The target is 5-formyltetrahydrofolate cyclo-ligase from Clostridia, or possibly one domain of it: MKKEIRRKILQARLALSNEEVEKKSKIVCEKILGLPDIAKARTVMAYLPFRKEVSMVSLFGAFWAEGKRVIIPVCDACRTALIPSELKSIEEDLQPGTWGILEPKPEKLRPVGPGGIDFVIVPGVAFDLSCNRLGYGVGYYDRFLPQLKENTPKIAVAFELQMVEALIPDQYDIPMDAVFTEEKEYYRQR

The starting design is a 65-residue minibinder: MDEEFLEFLKEMFRELIELYESGDDSPEAKEKKREMLKFLAEKVEDYEKDPELFDLEIEVLGYFR

Computed backbone of the complex, before any changes:
Amino acid sequence: MKKEIRRKILQARLALSNEEVEKKSKIVCEKILGLPDIAKARTVMAYLPFRKEVSMVSLFGAFWAEGKRVIIPVCDACRTALIPSELKSIEEDLQPGTWGILEPKPEKLRPVGPGGIDFVIVPGVAFDLSCNRLGYGVGYYDRFLPQLKENTPKIAVAFELQMVEALIPDQYDIPMDAVFTEEKEYYRQR
Amino acid sequence: MDEEFLEFLKEMFRELIELYESGDDSPEAKEKKREMLKFLAEKVEDYEKDPELFDLEIEVLGYFR
Repeated sequence: MKKEIRRKILQARLALSNEEVEKKSKIVCEKILGLPDIAKARTVMAYLPFRKEVSMVSLFGAFWAEGKRVIIPVCDACRTALIPSELKSIEEDLQPGTWGILEPKPEKLRPVGPGGIDFVIVPGVAFDLSCNRLGYGVGYYDRFLPQLKENTPKIAVAFELQMVEALIPDQYDIPMDAVFTEEKEYYRQR
Repeated sequence: MDEEFLEFLKEMFRELIELYESGDDSPEAKEKKREMLKFLAEKVEDYEKDPELFDLEIEVLGYFR
């Protein structure tokens, strides 16, 4: 069931044109910028998009101009751990890495403690109407998110095509506080 | 679509998954993973219509997402 959901959703997302991805991502970015919690956040964790994910990259310049820190995940596959690292410049800090995924150059890795992050933008493969998240299956975010301060917002971003009616969460799966798409905003009930 | 090459790609993905599952982080294992990933990244796009290959690709991507 989860494997079939991942395949169907990722196939549909890959079928989007680059123009569609850019247009829909801009709408989601504007929704994120409108949130009161983002306005007061000093240290925002986002991500670098890959394979037609929603792109938040257009927000990074505005965040930096307002004096905010931008944090991105660096996956350590050997430890199955997500390392939050501060990004200060797209041009200077990043290099193509595994599978062409942009990653920090070794000398630009700037690890930060999860307790210092006050807003997290979360990617995924699929989300349901109760804000449950389906990732790729290794569990990086599910191990990472509990390390945040209790009230740190966990806001997912996705295209509407990634929404499903219901997922069956496992014991250790962490739900999002909300999921924002180019069409709607879904808030977790309790 | 070349069925024999498709099966070769699937087998390479399975070997790569085994390497990740082993937890081996030696320099030799890291280099082998890097070489296999580079080869697969160049070849996989033409074969993604095959559901089993796409499932294997998704599994490997899970180590980076």

The site on the target includes a helix bearing R6, R7, L10 and L14, loops that present F50, R51, E53, W99 and Y136, and neighboring T98, I101 and Y140. The binder meets it mainly through helix 3 and the final residue, with further contacts from helices 1 and 2. All structures and binding effects described here are computed, not measured. Each mutant is made from and compared with the reference, the best design so far, which at first is the starting design.

What happens when L37R and A41K put positive charges on binder helix 2? The modelled interface deteriorates. Both new side chains still lie against target W99, but binder L40 loses that residue and binder F64 loses target I101. Long, charged side chains may unsettle the packing here, though neither replacement can be blamed alone.

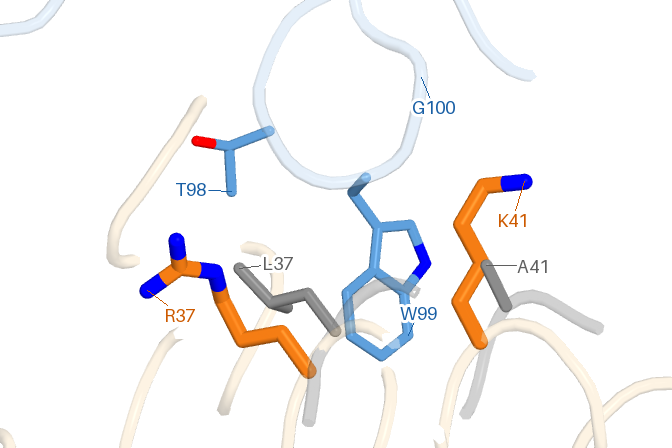
L37R and A41K beside target T98 and W99, with old side chains gray, new ones orange and target residues blue. Dashes in these pictures mark polar contacts in a single prediction; the text goes by what most predictions agree on, which may be fewer bonds.

How does D46P, also in helix 2, fare? It is favored by the calculation, and this mutant becomes the reference. Neither aspartate nor proline makes a lasting contact with the target, so the contacts do not explain the gain.

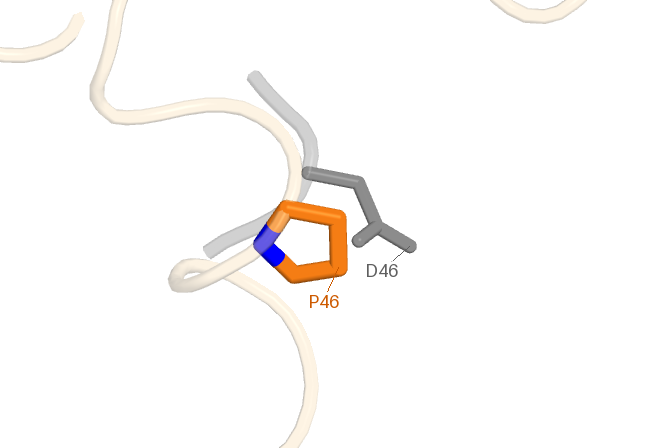
D46P, with no target residue near enough to be drawn.

What follows from E48G, which removes a side chain from helix 2? The mutant is expected to be a weaker binder. The glutamate forms a salt bridge with target R51, and glycine offers nothing in its place. Losing that charge pair is the likely cost.

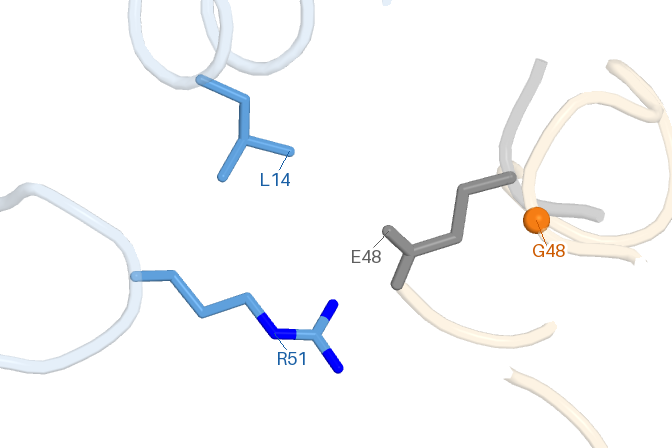
E48G with target L14 and R51.

What do G62L and Y63F do together in helix 3? They are predicted to be severely damaging, and the binder can no longer be placed reliably. In the reference, G62 grazes target Y136, V138 and Y140, while Y63 rests on target V138 and makes a backbone hydrogen bond to target Y140. Leucine may not fit where glycine sits, but the two effects cannot be separated.

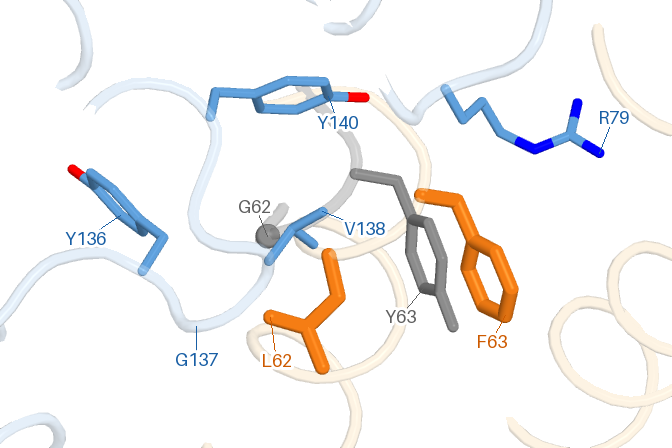
G62L and Y63F near target Y136, V138 and Y140.

How does the design respond to L61M in helix 3 with R65E at the chain's end? The calculation disfavors the pair. Methionine keeps leucine's contacts with target F50, R51 and Y136 but misses target W99, which binder F64 now touches. Position 65 gives up target F50 and its salt bridge to target E53, instead pairing with target R133 and touching target Y141. The new contacts apparently do not repay the losses.

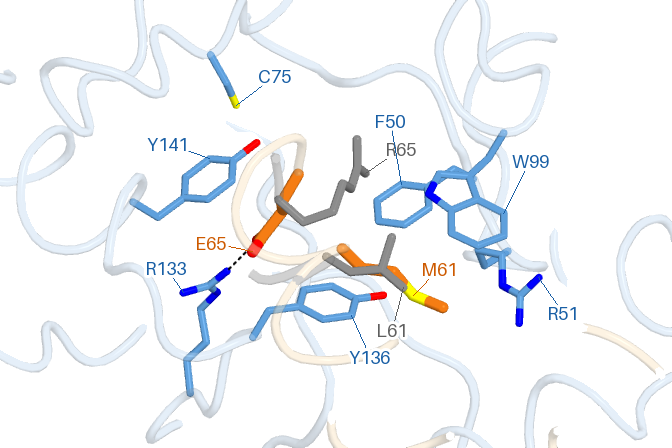
L61M and R65E among target F50, R51, W99, R133 and Y136.

What is the effect of V60S in helix 3? The modelled interface deteriorates sharply, leaving no dependable binding arrangement. Valine only brushes target W99, so direct contact hardly explains so large an effect. A nonpolar side chain here may help hold the binder's own helices together.

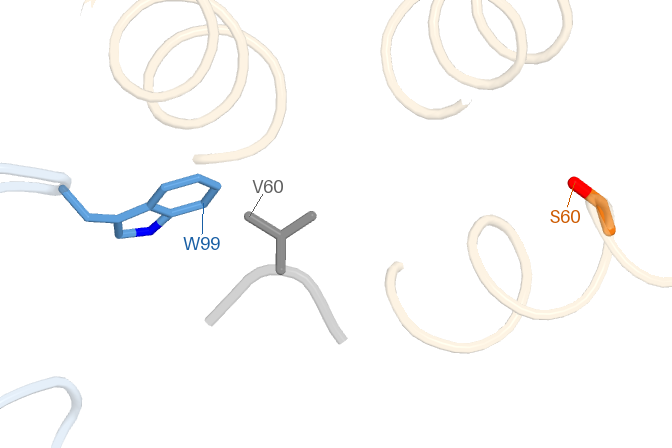
V60S laid onto the earlier design's pose, beside target W99.

What if E48V and F64V introduce two valines? This mutant is expected to be a much weaker binder. Position 48 loses its salt bridge to target R51. Where F64 lies against target T98 and I101, the smaller valine only skims target C75 and I101. Binder I58 and L61 also shed contacts, suggesting that helix 3 sits less snugly.

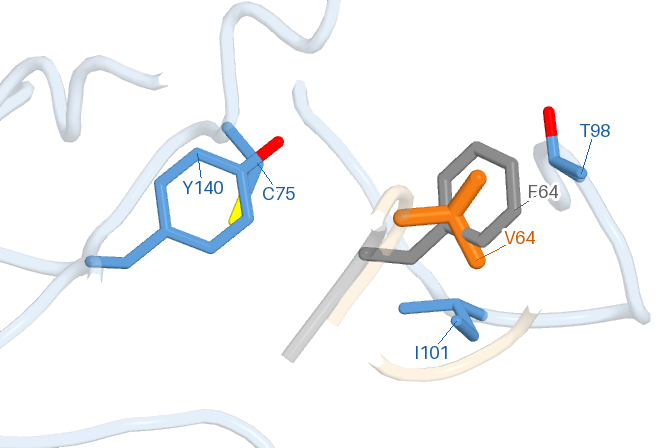
F64V with target C75, T98, I101 and Y140.

How does an aromatic ring fare in helix 3 with E57F? The replacement is predicted to be damaging. Phenylalanine still touches target R51 and W99 but cannot form glutamate's salt bridge to the arginine. Binder I58 also loses target R6 and R7, and binder L61 loses target R51. Charge seems more useful here than added bulk.

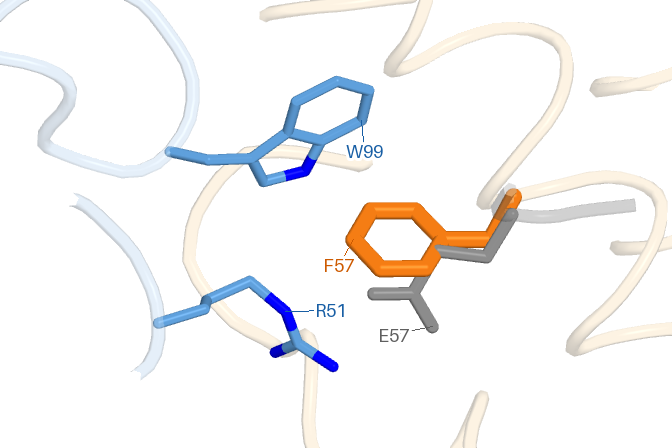
E57F beside target R51 and W99.

What comes of E48D and R65K, which both preserve charge? The mutant is disfavored by the calculation. The shorter aspartate loses the salt bridge to target R51 and merely grazes target Q11. Lysine retains arginine's contacts with target F50, Y136 and E53. The lost reach at position 48 is a plausible cause, although lysine may contribute.

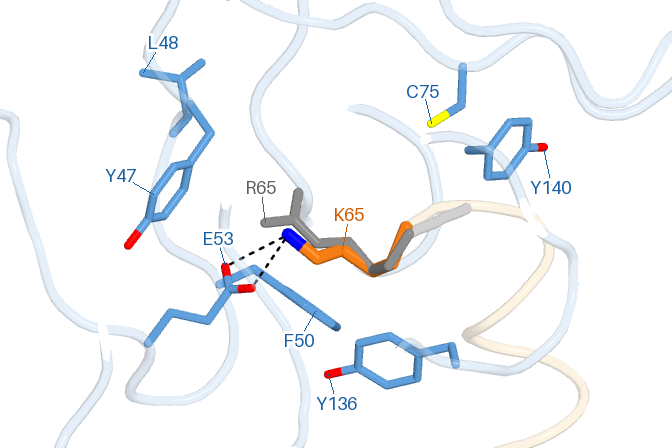
R65K among target F50, E53 and Y136.

What does R65E do by itself? Weaker binding is expected. Glutamate again pairs with target R133 and stays against target Y136, while the contacts with target F50 and E53 disappear. The charge reversal is therefore costly even without L61M, which suggests that one salt bridge cannot simply be traded for another.

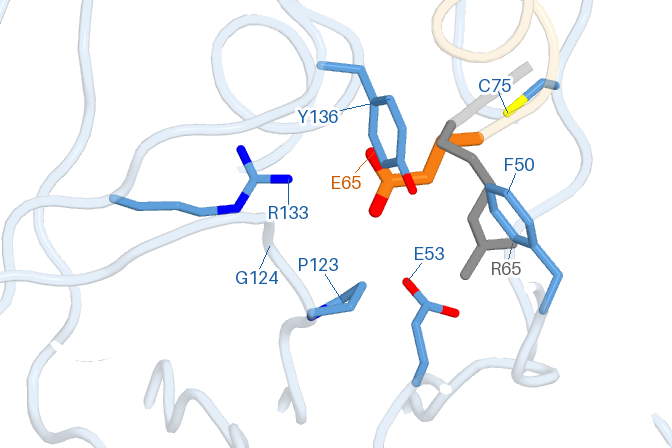
R65E with target F50, E53, R133 and Y136.

What happens with I58R, in the middle of helix 3? The calculation strongly disfavors it. Isoleucine nestles among target R6, R7, L10 and Y136. Arginine gains a hydrogen bond to the backbone of target Y136, but loses target R7 and brings its positive charge close to target R6. Binder L61 also parts from target Y136. Repulsion and disturbed packing probably outweigh the new bond.

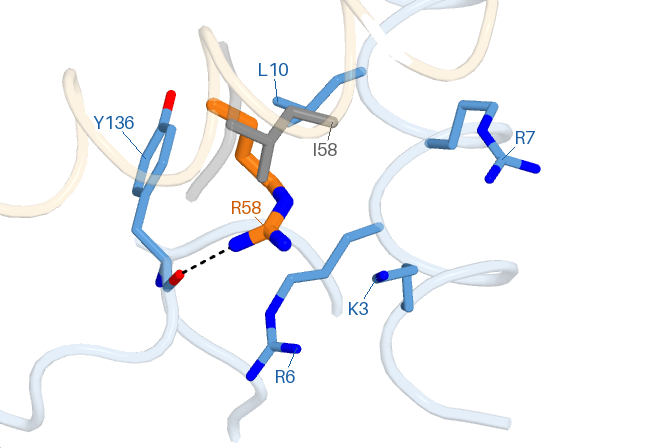
I58R among target R6, R7, L10 and Y136.

How do the nonpolar replacements E48L and V60I fare together? The modelled interface deteriorates greatly. Neither new side chain keeps a steady hold on the target, so position 48 forfeits its salt bridge and position 60 its light touch on target W99. Binder L61 loses target R51, although binder E57 gains a hydrogen bond to target W99. The result fits a preference for glutamate at 48, but the share due to V60I is unknown.

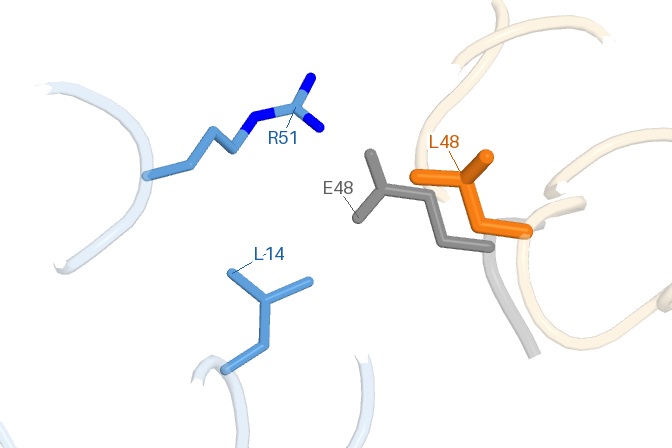
E48L near target L14 and R51.

What results from Y20H in helix 1 combined with F64I? The pair is predicted to be damaging. Histidine keeps tyrosine's contact with target A77. Isoleucine stays on target I101 but exchanges target T98 for W99, and binder I58 loses target Y136. As with valine, a branched side chain may fill this space less well than a ring, though neither mutant isolates position 64.

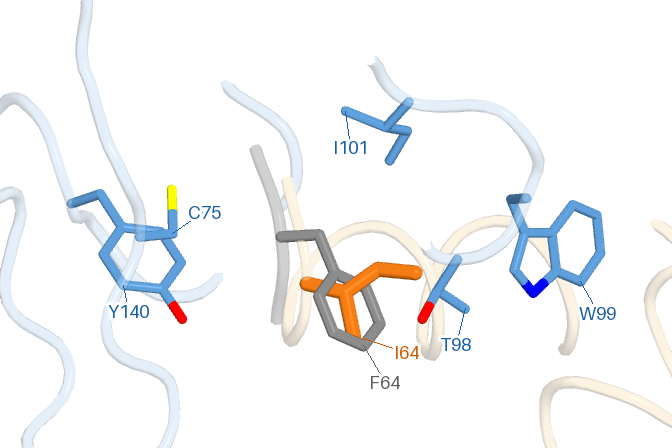
F64I beside target T98, W99 and I101.

How does L40F in helix 2 work out alongside D55S in helix 3? The mutant is expected to bind more weakly. Position 40 touches target W99 either way. D55 contacts target K3 and forms a salt bridge with target R7, whereas serine scarcely reaches that arginine. A new bridge from binder E59 to target K3 apparently fails to compensate, though the larger residue at 40 may also carry a cost.

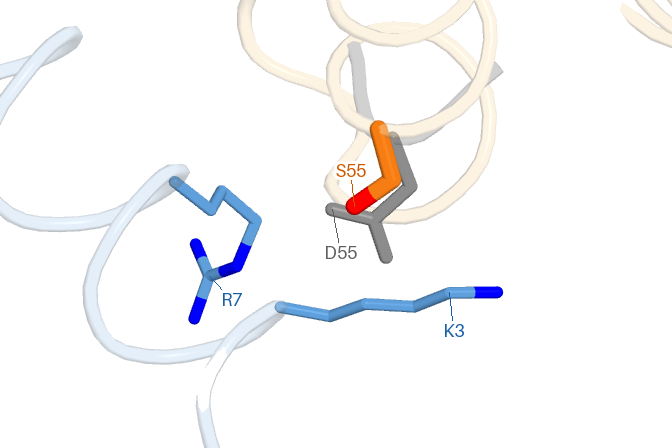
D55S with target K3 and R7.

What if L61W and Y63W place two tryptophans in helix 3? The modelled interface improves, and both replacements join D46P in the reference. W61 keeps leucine's contacts with target F50, R51, W99 and Y136 and also reaches target L10. W63 retains the backbone hydrogen bond to target Y140 but leaves target V138, and binder I58 loses target Y136. Fuller packing by the broad ring at 61 is a reasonable explanation, but the gain belongs to the pair.

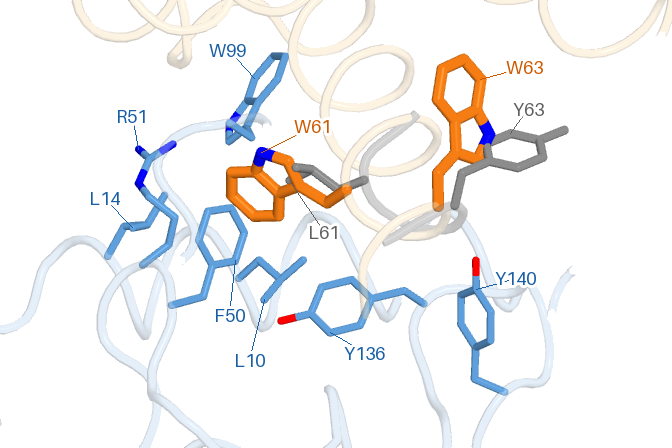
L61W and Y63W among target L10, F50, R51, W99, Y136 and Y140.

What do L37N and A41G do on helix 2? They are predicted to be tolerated, with little overall change, and the reference stays as it is. Asparagine keeps leucine's contacts with target T98 and W99 and adds a hydrogen bond to the latter. Glycine nearly loses alanine's contact with target W99, but binder V44 now meets that ring. The gains and losses may cancel.

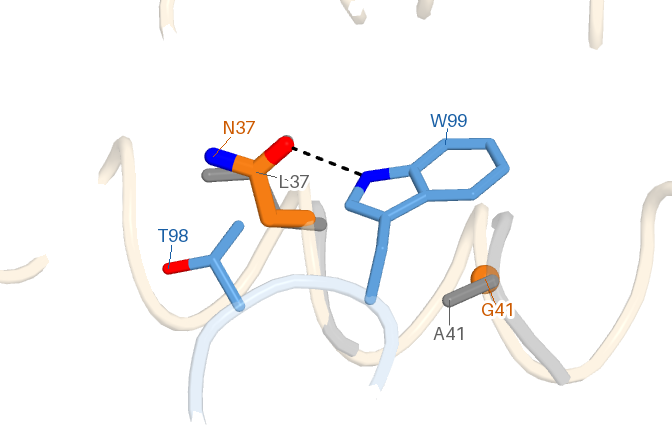
L37N and A41G beside target T98 and W99.

What is the effect of Y20N in helix 1? Predicted binding is about the same, and the replacement is not carried forward. Asparagine loses tyrosine's contact with target A77, which suggests that this contact contributes little.

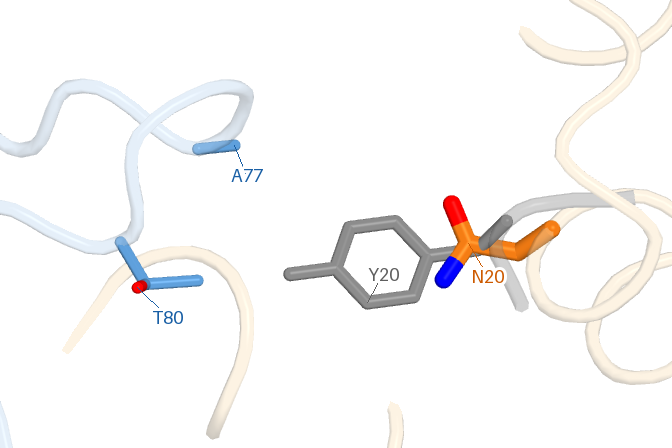
Y20N near target A77 and T80.

The best design overall carries D46P, L61W and Y63W. Its interface is modelled with confidence, and it is expected to be a stronger binder than the starting design: MDEEFLEFLKEMFRELIELYESGDDSPEAKEKKREMLKFLAEKVEPYEKDPELFDLEIEVWGWFR

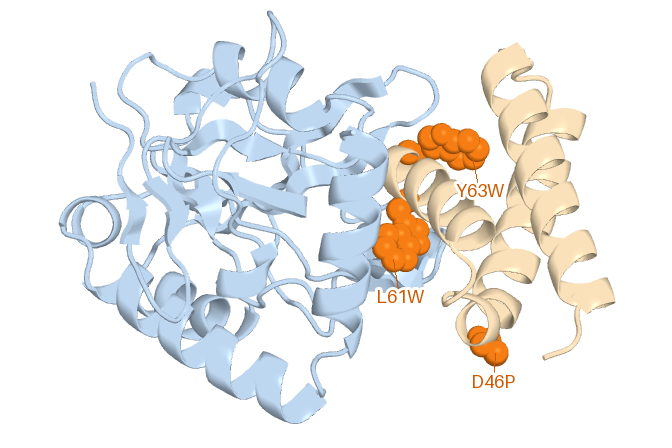
The final complex, with the target pale blue, the binder pale orange and the side chains that differ from the start shown as orange spheres.

For this target, the predictions favor a binder whose helix 3 presents a nonpolar, largely aromatic face. F54 and I58 lie along the target helix around L10, W61 reaches from there to target F50, W99 and Y136, and F64 covers target T98 and I101. Tryptophan at 61 is favored together with tryptophan at 63, which keeps the backbone hydrogen bond to target Y140. Around this face, the calculation prefers matched charges with enough reach: E48 and E57 for target R51, D55 for target R7, and R65 for target E53. Proline is favored at 46 despite making no steady contact.

Binder position 20 appears permissive, and 37 and 41 accept asparagine with glycine but fare worse with arginine and lysine. The predictions argue against arginine at 58, serine at 60, glutamate at 65 and removal of the acidic partners of the target's arginines. They also favor retaining G62 and F64, although that evidence comes only from paired replacements.